Client: The target is a thioredoxin-like protein from Mucorales: MSHPLIVFSKTYCPYSKKAKAILDSFDYSSPYHIVEVDLRDDGDKVKQALGEISGRYTFPNVFVQGTSIGGASEIESMHQQDQLTALLRSEGIIT

The starting antibody Fv is: VH: QVQLQQPGAELVKPGASVKLSCKASGYTFLMFPIHWVKQRPGHGLEWIGEILPILDETNYNEKIQKKATLTADKSSSTAFMQLSSLTSEDSAVYYCARNLSLAGLGVWGAGTTVTVSS VL: DILLTQSPAILSVSPGERVSFSCRASQSVSKYLHWYQQRTNGSPRLLIKYISESVSGIPSRFSGSGSGTDFTLSINSVESEDIANYYCQQDRVYPSTFGSGTKLEIK

This is the structural model for those sequences.
């Protein structure tokens, strides 16, 4: 129903794949939402909207509770410092 | 500060269509689904469907899908529900609502009362 | 569709009494069961999420319990402002469904 964790991604992008691999390592209460922007007819409009909301026009772009927490570099850094686990748990996304 | 604003009433004739609005403020409109709920006088609540505005992704209650069409205008942060081929059975209050993070419908509009009169 | 059966249709109690509202699902809804209050001429208001989790701004006299298919909303000491209809909702599967409601009356 709701999408507290949503990943905007491109299927062929190595950085998008890396971010998803990190996120797939967690045990979710409900599966997180993945949007493959390259598979959408309106992909350019989605990219523009994401840039206006978050200031990021690149992929991946990871949103928690409607706020961008960054792309692959930011996700990897947060994960290595245990900050990603803490964030996802505090938002009730993982147990 | 999360708010959903709905007009109070719509009077329509049988067979016509009406487009109900739900203007969102205080949050990132594009990133959260807007739900629509019907309540006939003296009756309970009926879930109509939802739309995720960033994707125009909809899910409908199949019993209502032929009646309702959900859309969103990203530039105005407004969700819409169009009801077609109106009959007296469509006279009801129609609410829009938003989920809290992972749970339930935590924010509700005040509802629009649709009256279908011959 | 998952049918939510609420019983009884009407509860009539005195101020200060404990009251319990019943909601039974036709199949398991896991933890995806929520409770709403709707006062006359008002919008629904979320009281309890995920069976038993508190919601900010809701008085502590409201609590929820249950599992799987049988759920209970309780008010431990009813106040006059609690006169309303109460609904359960499941959002585990599409379509989301609401119970038929229980009206609380104060004697």
């Amino acid at each position: 129903m709701s999408h507290p964790l949503i990943v905007f991604s491109k299927t062929y992008c190595p950085y998008s794949k890396k971010a998803k691999a990190i996120l797939d390592s967690f045990d979710y209460s409900s599966p997180y939402h993945i949007v493959e922007v390259d598979l959408r007819d309106d992909g350019d409009k989605v990219k523009q909207a994401l840039g206006e909301i978050s200031g990021r026009y690149t992929f991946p772009n990871v949103f928690v509770q409607g706020t961008s927490i960054g792309g692959a570099s930011e996700i990897e850094s947060m994960h290595q410092q245990d900050q990603l686990t803490a964030l996802l748990r505090s938002e009730g996304i993982i147990t | 500060q999360v708010q959903l604003q709905q007009p109070g009433a719509e009077l329509v004739k049988p067979g016509a269509s009406v487009k109900l609005s739900c203007k969102a403020s205080g949050y990132t409109f594009l990133m959260f689904p807007i739900h629509w709920v019907k309540q006939r006088p003296g009756h309970g609540l009926e879930w109509i469907g939802e739309i995720l505005p960033i994707l125009d992704e909809t899910n409908y209650n199949e019993k209502i899908q032929k009646k309702a069409t959900l859309t969103a205008d990203k530039s105005s942060s407004t969700a819409f529900m169009q009801l077609s081929s109106l009959t007296s059975e469509d006279s009801a209050v129609y609410y829009c609502a938003r989920n809290l993070s992972l749970a339930g419908l935590g924010v509700w509009g005040a509802g629009t009362t649709v009256t279908v009169s011959s | 569709d998952i049918l939510l059966t609420q019983s009884p249709a009407i509860l009539s109690v005195s101020p200060g009494e404990r009251v319990s509202f019943s909601c039974r699902a036709s199949q398991s809804v896991s933890k995806y069961l929520h409770w709403y209050q709707q006062r006359t001429n008002g919008s629904p208001r979320l009281l309890i999420k995920y069976i038993s989790e508190s919601v900010s701004g809701i008085p502590s006299r409201f609590s929820g319990s249950g599992s799987g298919t049988d759920f209970t909303l309780s008010i431990n000491s009813v106040e006059s402002e609690d006169i309303a209809n109460y609904y359960c909702q499941q959002d585990r599967v599409y379509p989301s469904t609401f119970g038929s409601g229980t009206k609380l009356e104060i004697k």

Consultant: All structures and binding outcomes here are model predictions, so experiments might show something different.

Client: Numbering each chain sequentially, with H: and L: for the antibody and no prefix for the target, classify the effect of H:Leu52→Arg with L:Asp91→Leu on binding.

Consultant: Predicted binding decreases. H:Leu52 originally grazes target His3 and His33, while L:Asp91 rests against Met1. The variant cannot be placed reliably, so its contacts offer no explanation. The starting design remains the incumbent.

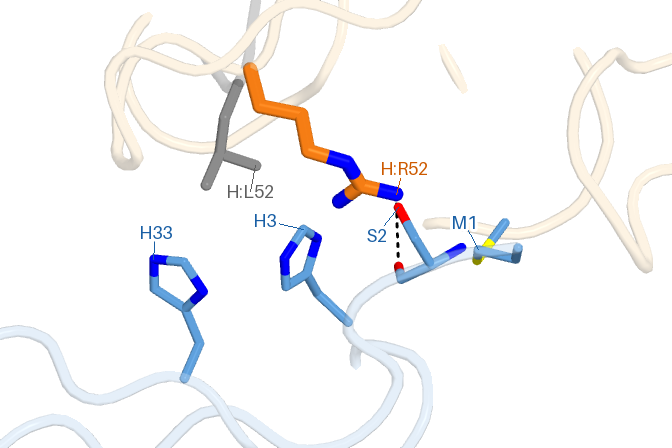
H:Leu52→Arg near target His3 and His33, with the old side chain gray, the new one orange and target residues blue. Here and below, any dashes link polar atoms that lie close in one sampled model; the description keeps to bonds found in a majority of the models.

Client: Is a variant with H:Met31→Phe, H:Leu55→Trp and H:Asn99→Gln likely to gain or lose affinity?

Consultant: It is predicted to lose a great deal. In the incumbent, H:Met31 nestles against target Phe8, Phe63 and Gly66, H:Leu55 against Val35 and Arg40, and H:Asn99 against Ser2. All three replacements are larger, so crowding is plausible, but no dependable pose emerges.

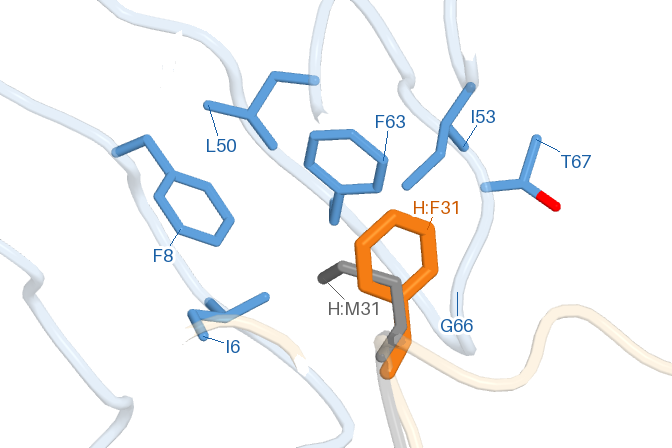
H:Met31→Phe, overlaid on the earlier pose, near target Phe8, Phe63 and Gly66.

Client: Would L:Ser30→Asp with L:Tyr32→Thr bind any differently from the incumbent?

Consultant: Yes, more strongly in the prediction, and both substitutions carry forward. Neither new CDR-L1 residue keeps a steady contact, and the tyrosine's hydrogen bonds to target Ser29 and Ser30 disappear. Elsewhere, H:Glu50 gains a hydrogen bond to the Met1 backbone, and H:Ser101 a backbone hydrogen bond to Gln65, so the benefit may be indirect.

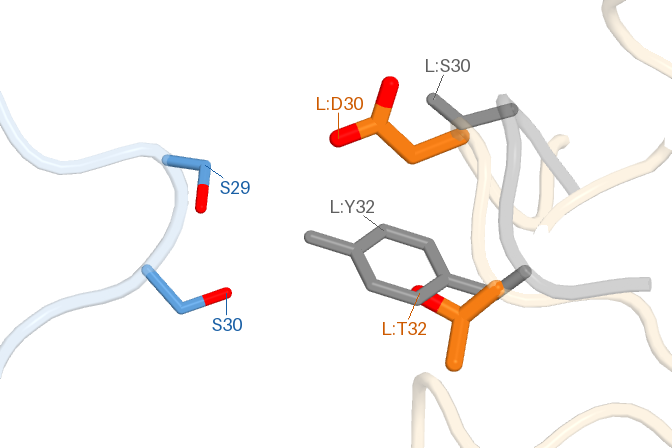
L:Tyr32→Thr and L:Ser30→Asp, shown with target Ser29 and Ser30.

Client: How would binding shift with H:Leu52→Tyr and H:Ser101→Asn?

Consultant: It is expected to weaken. The tyrosine sits more fully against target His3 and Ile6, and L:Tyr94 gains a hydrogen bond to the Met1 backbone. However, H:Asn101 loses the backbone hydrogen bond to Gln65, which may outweigh those gains.

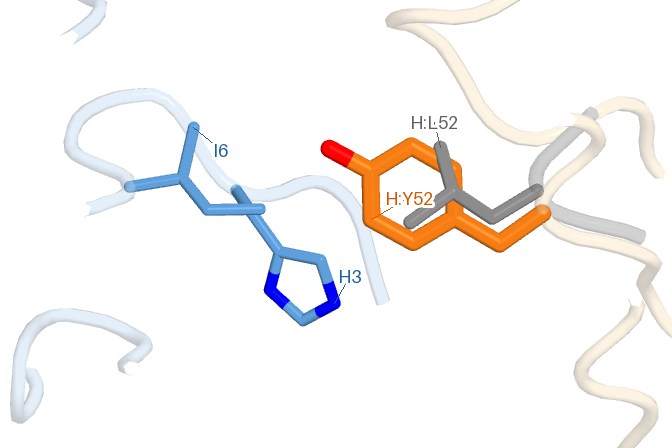
H:Leu52→Tyr beside target His3 and Ile6.

Client: What do H:Leu102→Gln and L:Val93→Ala do to affinity?

Consultant: Nothing meaningful; predicted affinity holds, and the incumbent stays. H:Gln102 trades a backbone hydrogen bond to target Ser2 for glancing contacts with Ser2, Gln65, Glu91 and Gly92. L:Ala93 only brushes Met1, as valine does, suggesting little depends on that side chain.

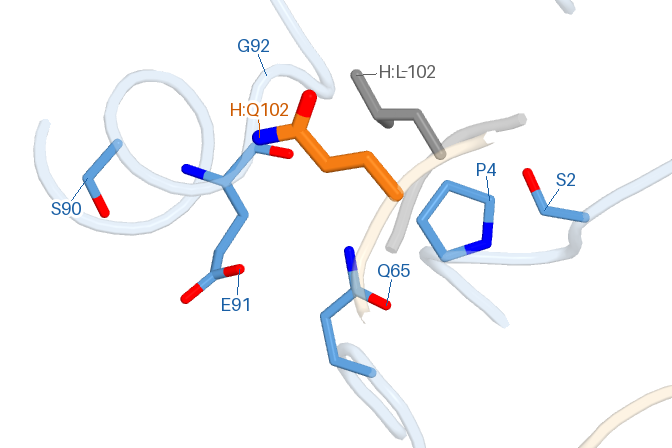
H:Leu102→Gln among target Ser2, Gln65, Glu91 and Gly92.

Client: After H:Leu30→Phe, H:Ile54→Glu and L:Asp91→Glu, does the antibody attach better?

Consultant: No, it is predicted to attach far less well. In the incumbent, H:Ile54 lies against target Phe8, Ala49 and Leu50, a nonpolar patch where burying a carboxylate is probably costly. The other substitutions alter residues beside Ile53 and Met1, and without a trustworthy pose the cause stays uncertain.

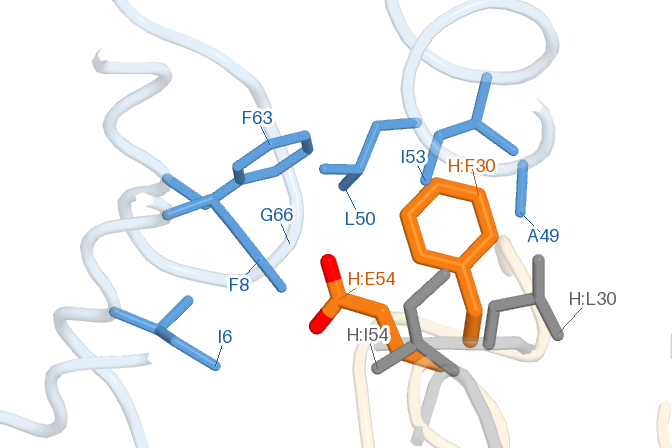
H:Ile54→Glu and H:Leu30→Phe, overlaid on the earlier pose, near target Phe8, Ala49, Leu50 and Ile53.

Client: Classify the effect of H:Phe32→Asn, H:Glu50→Phe and L:Val93→Tyr on binding.

Consultant: Computed binding decreases sharply. The variant has no reliable pose. It removes both the ring lying against target Gln65 and Gly66 and the carboxylate that hydrogen-bonds to the Met1 backbone, while adding bulk near Met1. Any of these could contribute.

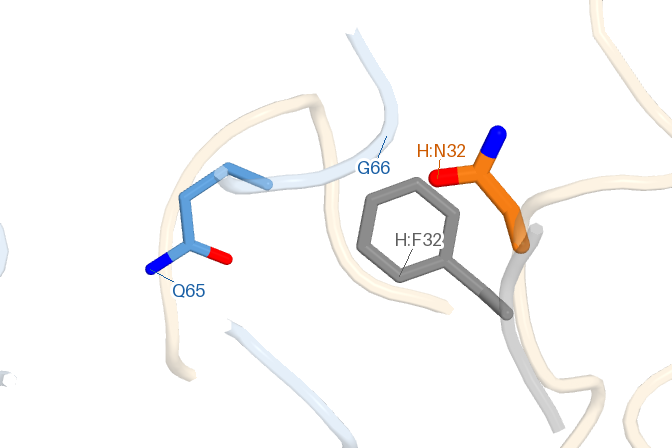
H:Phe32→Asn with target Gln65 and Gly66.

Client: Assess whether H:Phe32→Glu, H:Glu57→Lys and L:Asp91→Gln together gain or lose affinity.

Consultant: A large loss is predicted. H:Glu32 lets go of target Gln65 and Gly66, H:Lys57 merely grazes His33, and the pose shifts. L:Gln91 forms a backbone hydrogen bond with Met1, and H:Tyr27 meets Gln48, Ala49 and Glu52. That apparently cannot compensate as H:Met31 leaves Gly66, H:Leu55 leaves Val35 and H:Glu50 loses its Met1 bond.

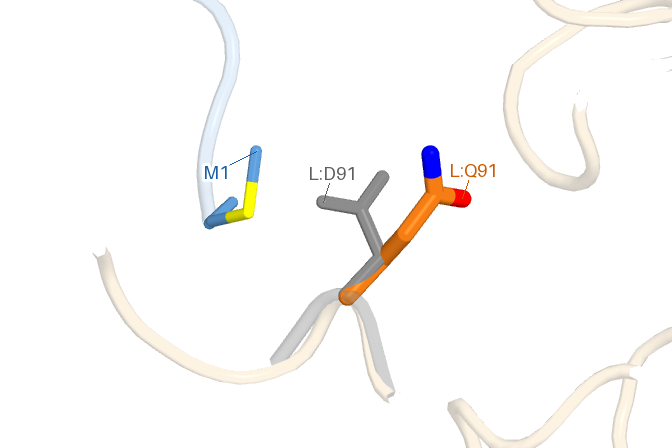
L:Asp91→Gln beside target Met1, with the old binder overlaid on the new pose.

Client: Would H:Ser101→Asp, H:Ala103→Tyr and L:Tyr94→Gly change how the antibody binds?

Consultant: Yes, modelled binding is far weaker. H:Asp101 loses the backbone hydrogen bond to target Gln65, and L:Gly94 has no side chain to lay against Met1. The bulky H:Tyr103 only skims Ser2, Ser29 and Gly92, probably a poor return for two lost contacts.

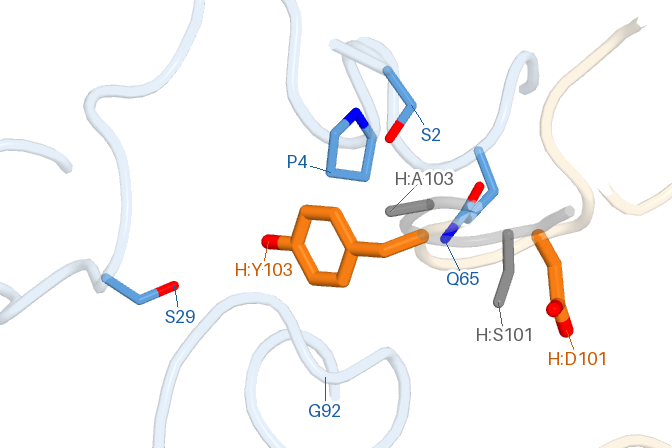
H:Ser101→Asp and H:Ala103→Tyr near target Ser2, Ser29, Gln65 and Gly92.

Client: How would binding shift with H:Phe32→Leu and L:Tyr94→Ala?

Consultant: It is expected to weaken greatly. H:Leu32 scarcely reaches target Gln65 and Gly66, and L:Ala94 hardly meets Met1, although H:Glu50 now presses against that residue. Both replacements are nonpolar, which suggests that ring size or shape matters at one or both sites.

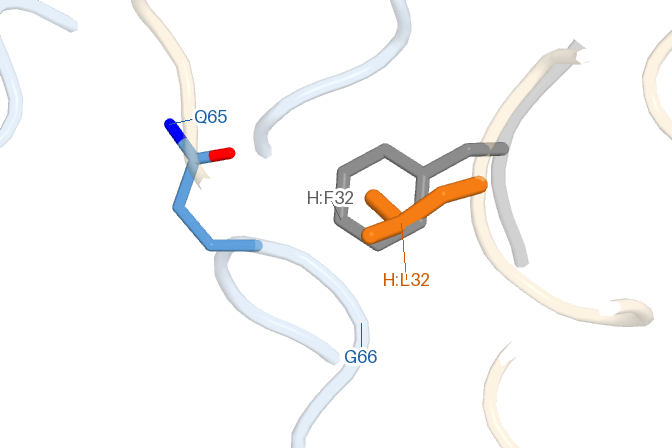
H:Phe32→Leu beside target Gln65 and Gly66.

Client: What do H:Leu30→Arg and L:Tyr94→Met do to affinity?

Consultant: They lower predicted affinity substantially. H:Arg30 gains a salt bridge to target Glu52 and closer contact with Ile53, while L:Met94 still rests on Met1. H:Ser101 does lose its Gln65 bond, but the contacts do not fully explain so large a drop.

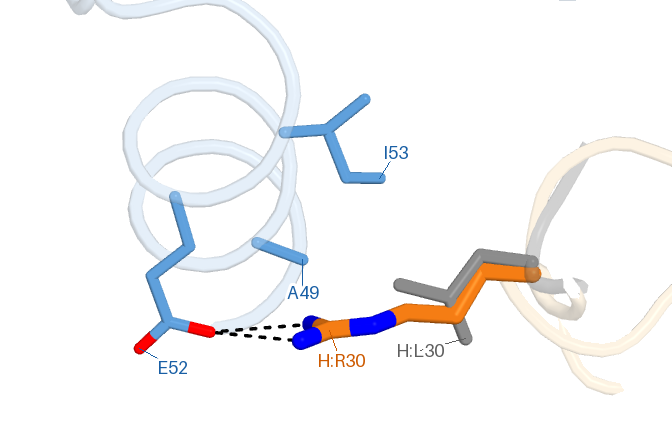
H:Leu30→Arg near target Ala49, Glu52 and Ile53.

Client: After H:Leu55→Val and H:Leu102→Ile, does the antibody attach better?

Consultant: Yes, it is predicted to, and this variant becomes the incumbent. In CDR-H2, H:Val55 keeps target Val35 and Arg40, including the backbone hydrogen bond to Arg40, and adds Val46. In CDR-H3, H:Ile102 keeps its Ser2 bond and settles against Pro4 and Glu91. Beta-branched side chains may fit these surfaces more snugly, though neither substitution can be credited alone.

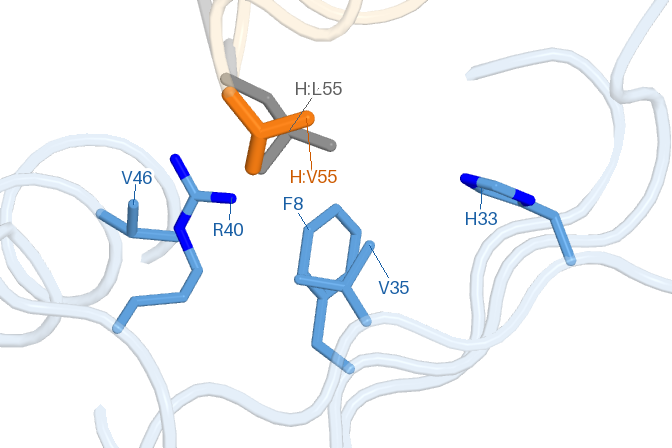
H:Leu55→Val among target Val35, Arg40 and Val46.

Client: Classify the effect of H:Thr28→Asn with L:Thr32→Tyr on binding.

Consultant: Predicted binding decreases. H:Asn28 exchanges contact with target Ile53 for a hydrogen bond to the Gly66 backbone, while the restored tyrosine bonds to Ser29 and Ser30. These polar contacts, which compete with water, may not repay the lost nonpolar one.

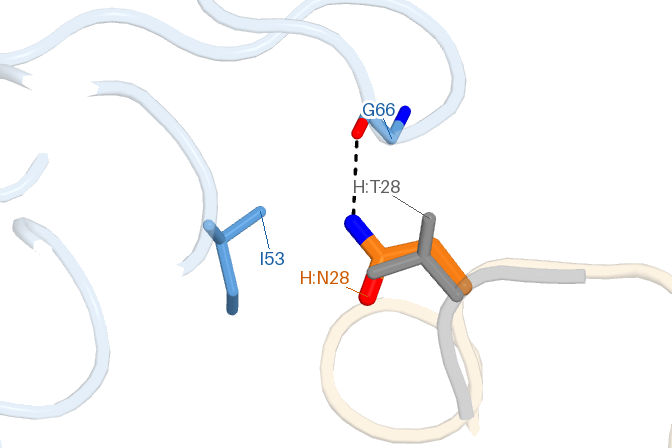
H:Thr28→Asn with target Ile53 and Gly66.

Client: Is affinity likely to rise or fall with H:Thr28→Ser, H:Phe32→Leu and L:Asp91→Arg?

Consultant: It is predicted to fall steeply. H:Ser28, lacking threonine's methyl group, loses target Ile53, though H:Leu32 retains Gln65 and Gly66. L:Arg91 stays against Met1 and bonds to Ser2, and L:Tyr50 reaches Gly92. Meanwhile H:Asn99 loses its Ser2 contact, and H:Ile102 its Ser2 bond and Pro4 contact, so a loosened CDR-H3 may contribute.

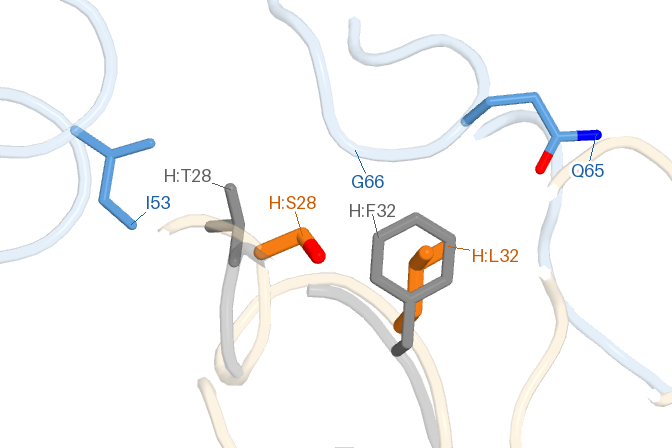
H:Phe32→Leu and H:Thr28→Ser near target Ile53, Gln65 and Gly66.

Client: Would H:His35→Ile, H:Ala103→Gly and L:Thr32→Tyr bind any differently from the incumbent?

Consultant: Yes, more strongly by prediction, and all three are kept. L:Tyr32 hydrogen-bonds to the backbone of target Ser29, and L:Lys31 also gains a bond to Ser29. H:Ile35 gives up histidine's Met1 contact, while H:Gly103 grazes Ser2 as alanine does. The same tyrosine accompanies a predicted loss alongside H:Thr28→Asn, so the credit belongs to the combination.

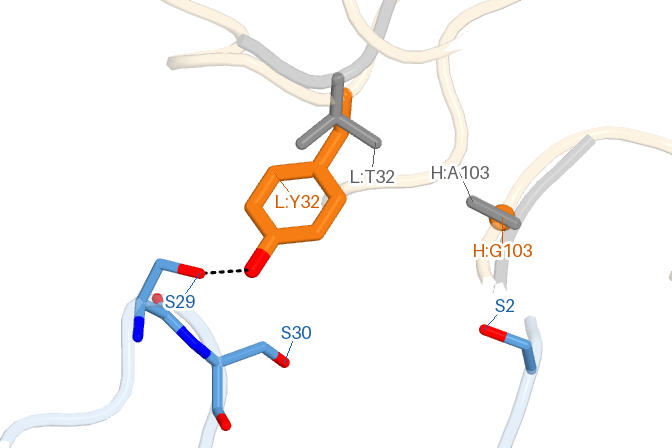
L:Thr32→Tyr and H:Ala103→Gly with target Ser2, Ser29 and Ser30.

Client: How would binding shift with H:Thr28→Val and L:Tyr94→Trp?

Consultant: It is expected to weaken greatly. H:Val28 preserves contact with target Ile53, but L:Trp94 has no steady hold on Met1, and H:Ser101 loses its Gln65 bond. The larger ring may not fit where tyrosine does.

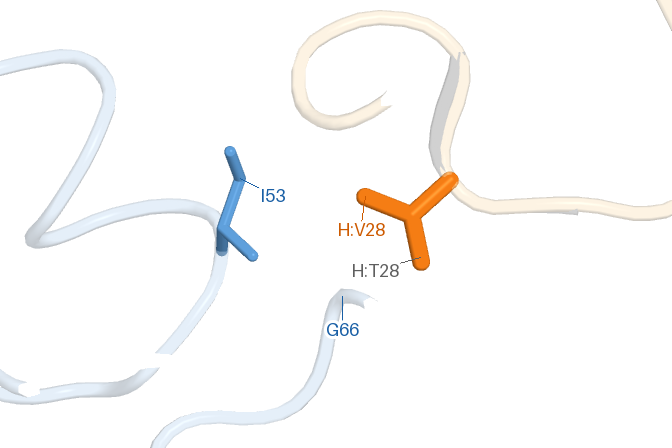
H:Thr28→Val with target Ile53 and Gly66.

Client: Which design is best overall?

Consultant: The incumbent, carrying H:His35→Ile, H:Leu55→Val, H:Leu102→Ile, H:Ala103→Gly and L:Ser30→Asp, with L:Tyr32 restored. It has a confidently modelled interface and is predicted to bind far better than the start: VH: QVQLQQPGAELVKPGASVKLSCKASGYTFLMFPIIWVKQRPGHGLEWIGEILPIVDETNYNEKIQKKATLTADKSSSTAFMQLSSLTSEDSAVYYCARNLSIGGLGVWGAGTTVTVSS VL: DILLTQSPAILSVSPGERVSFSCRASQSVDKYLHWYQQRTNGSPRLLIKYISESVSGIPSRFSGSGSGTDFTLSINSVESEDIANYYCQQDRVYPSTFGSGTKLEIK

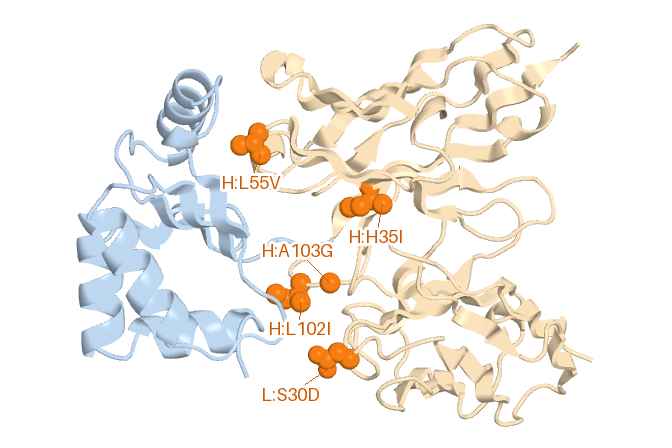
The final complex, with the target pale blue, the binder pale orange and side chains that differ from the start as orange spheres.

Client: What does this target want from a binder?

Consultant: The predictions favor nonpolar side chains at H:Met31 and H:Ile54 against the target patch of Phe8, Leu50, Ile53 and Phe63, with H:Thr28 and H:Leu30 also covering Ile53. They favor the branched pair of H:Val55, against Val35, Arg40 and Val46, and H:Ile102, against Pro4. Two rings appear worth keeping, H:Phe32 over Gln65 and Gly66 and L:Tyr94 on Met1: every variant replacing either fares far worse, though always with other substitutions present.

The favored hydrogen bonds run from H:Glu50 to Met1, H:Ser101 to Gln65, and CDR-L1 to Ser29. The predictions argue against adding charge or bulk to the nonpolar patch, replacing L:Asp91, or accepting a new salt bridge or hydrogen bond at the expense of the Gln65 bond.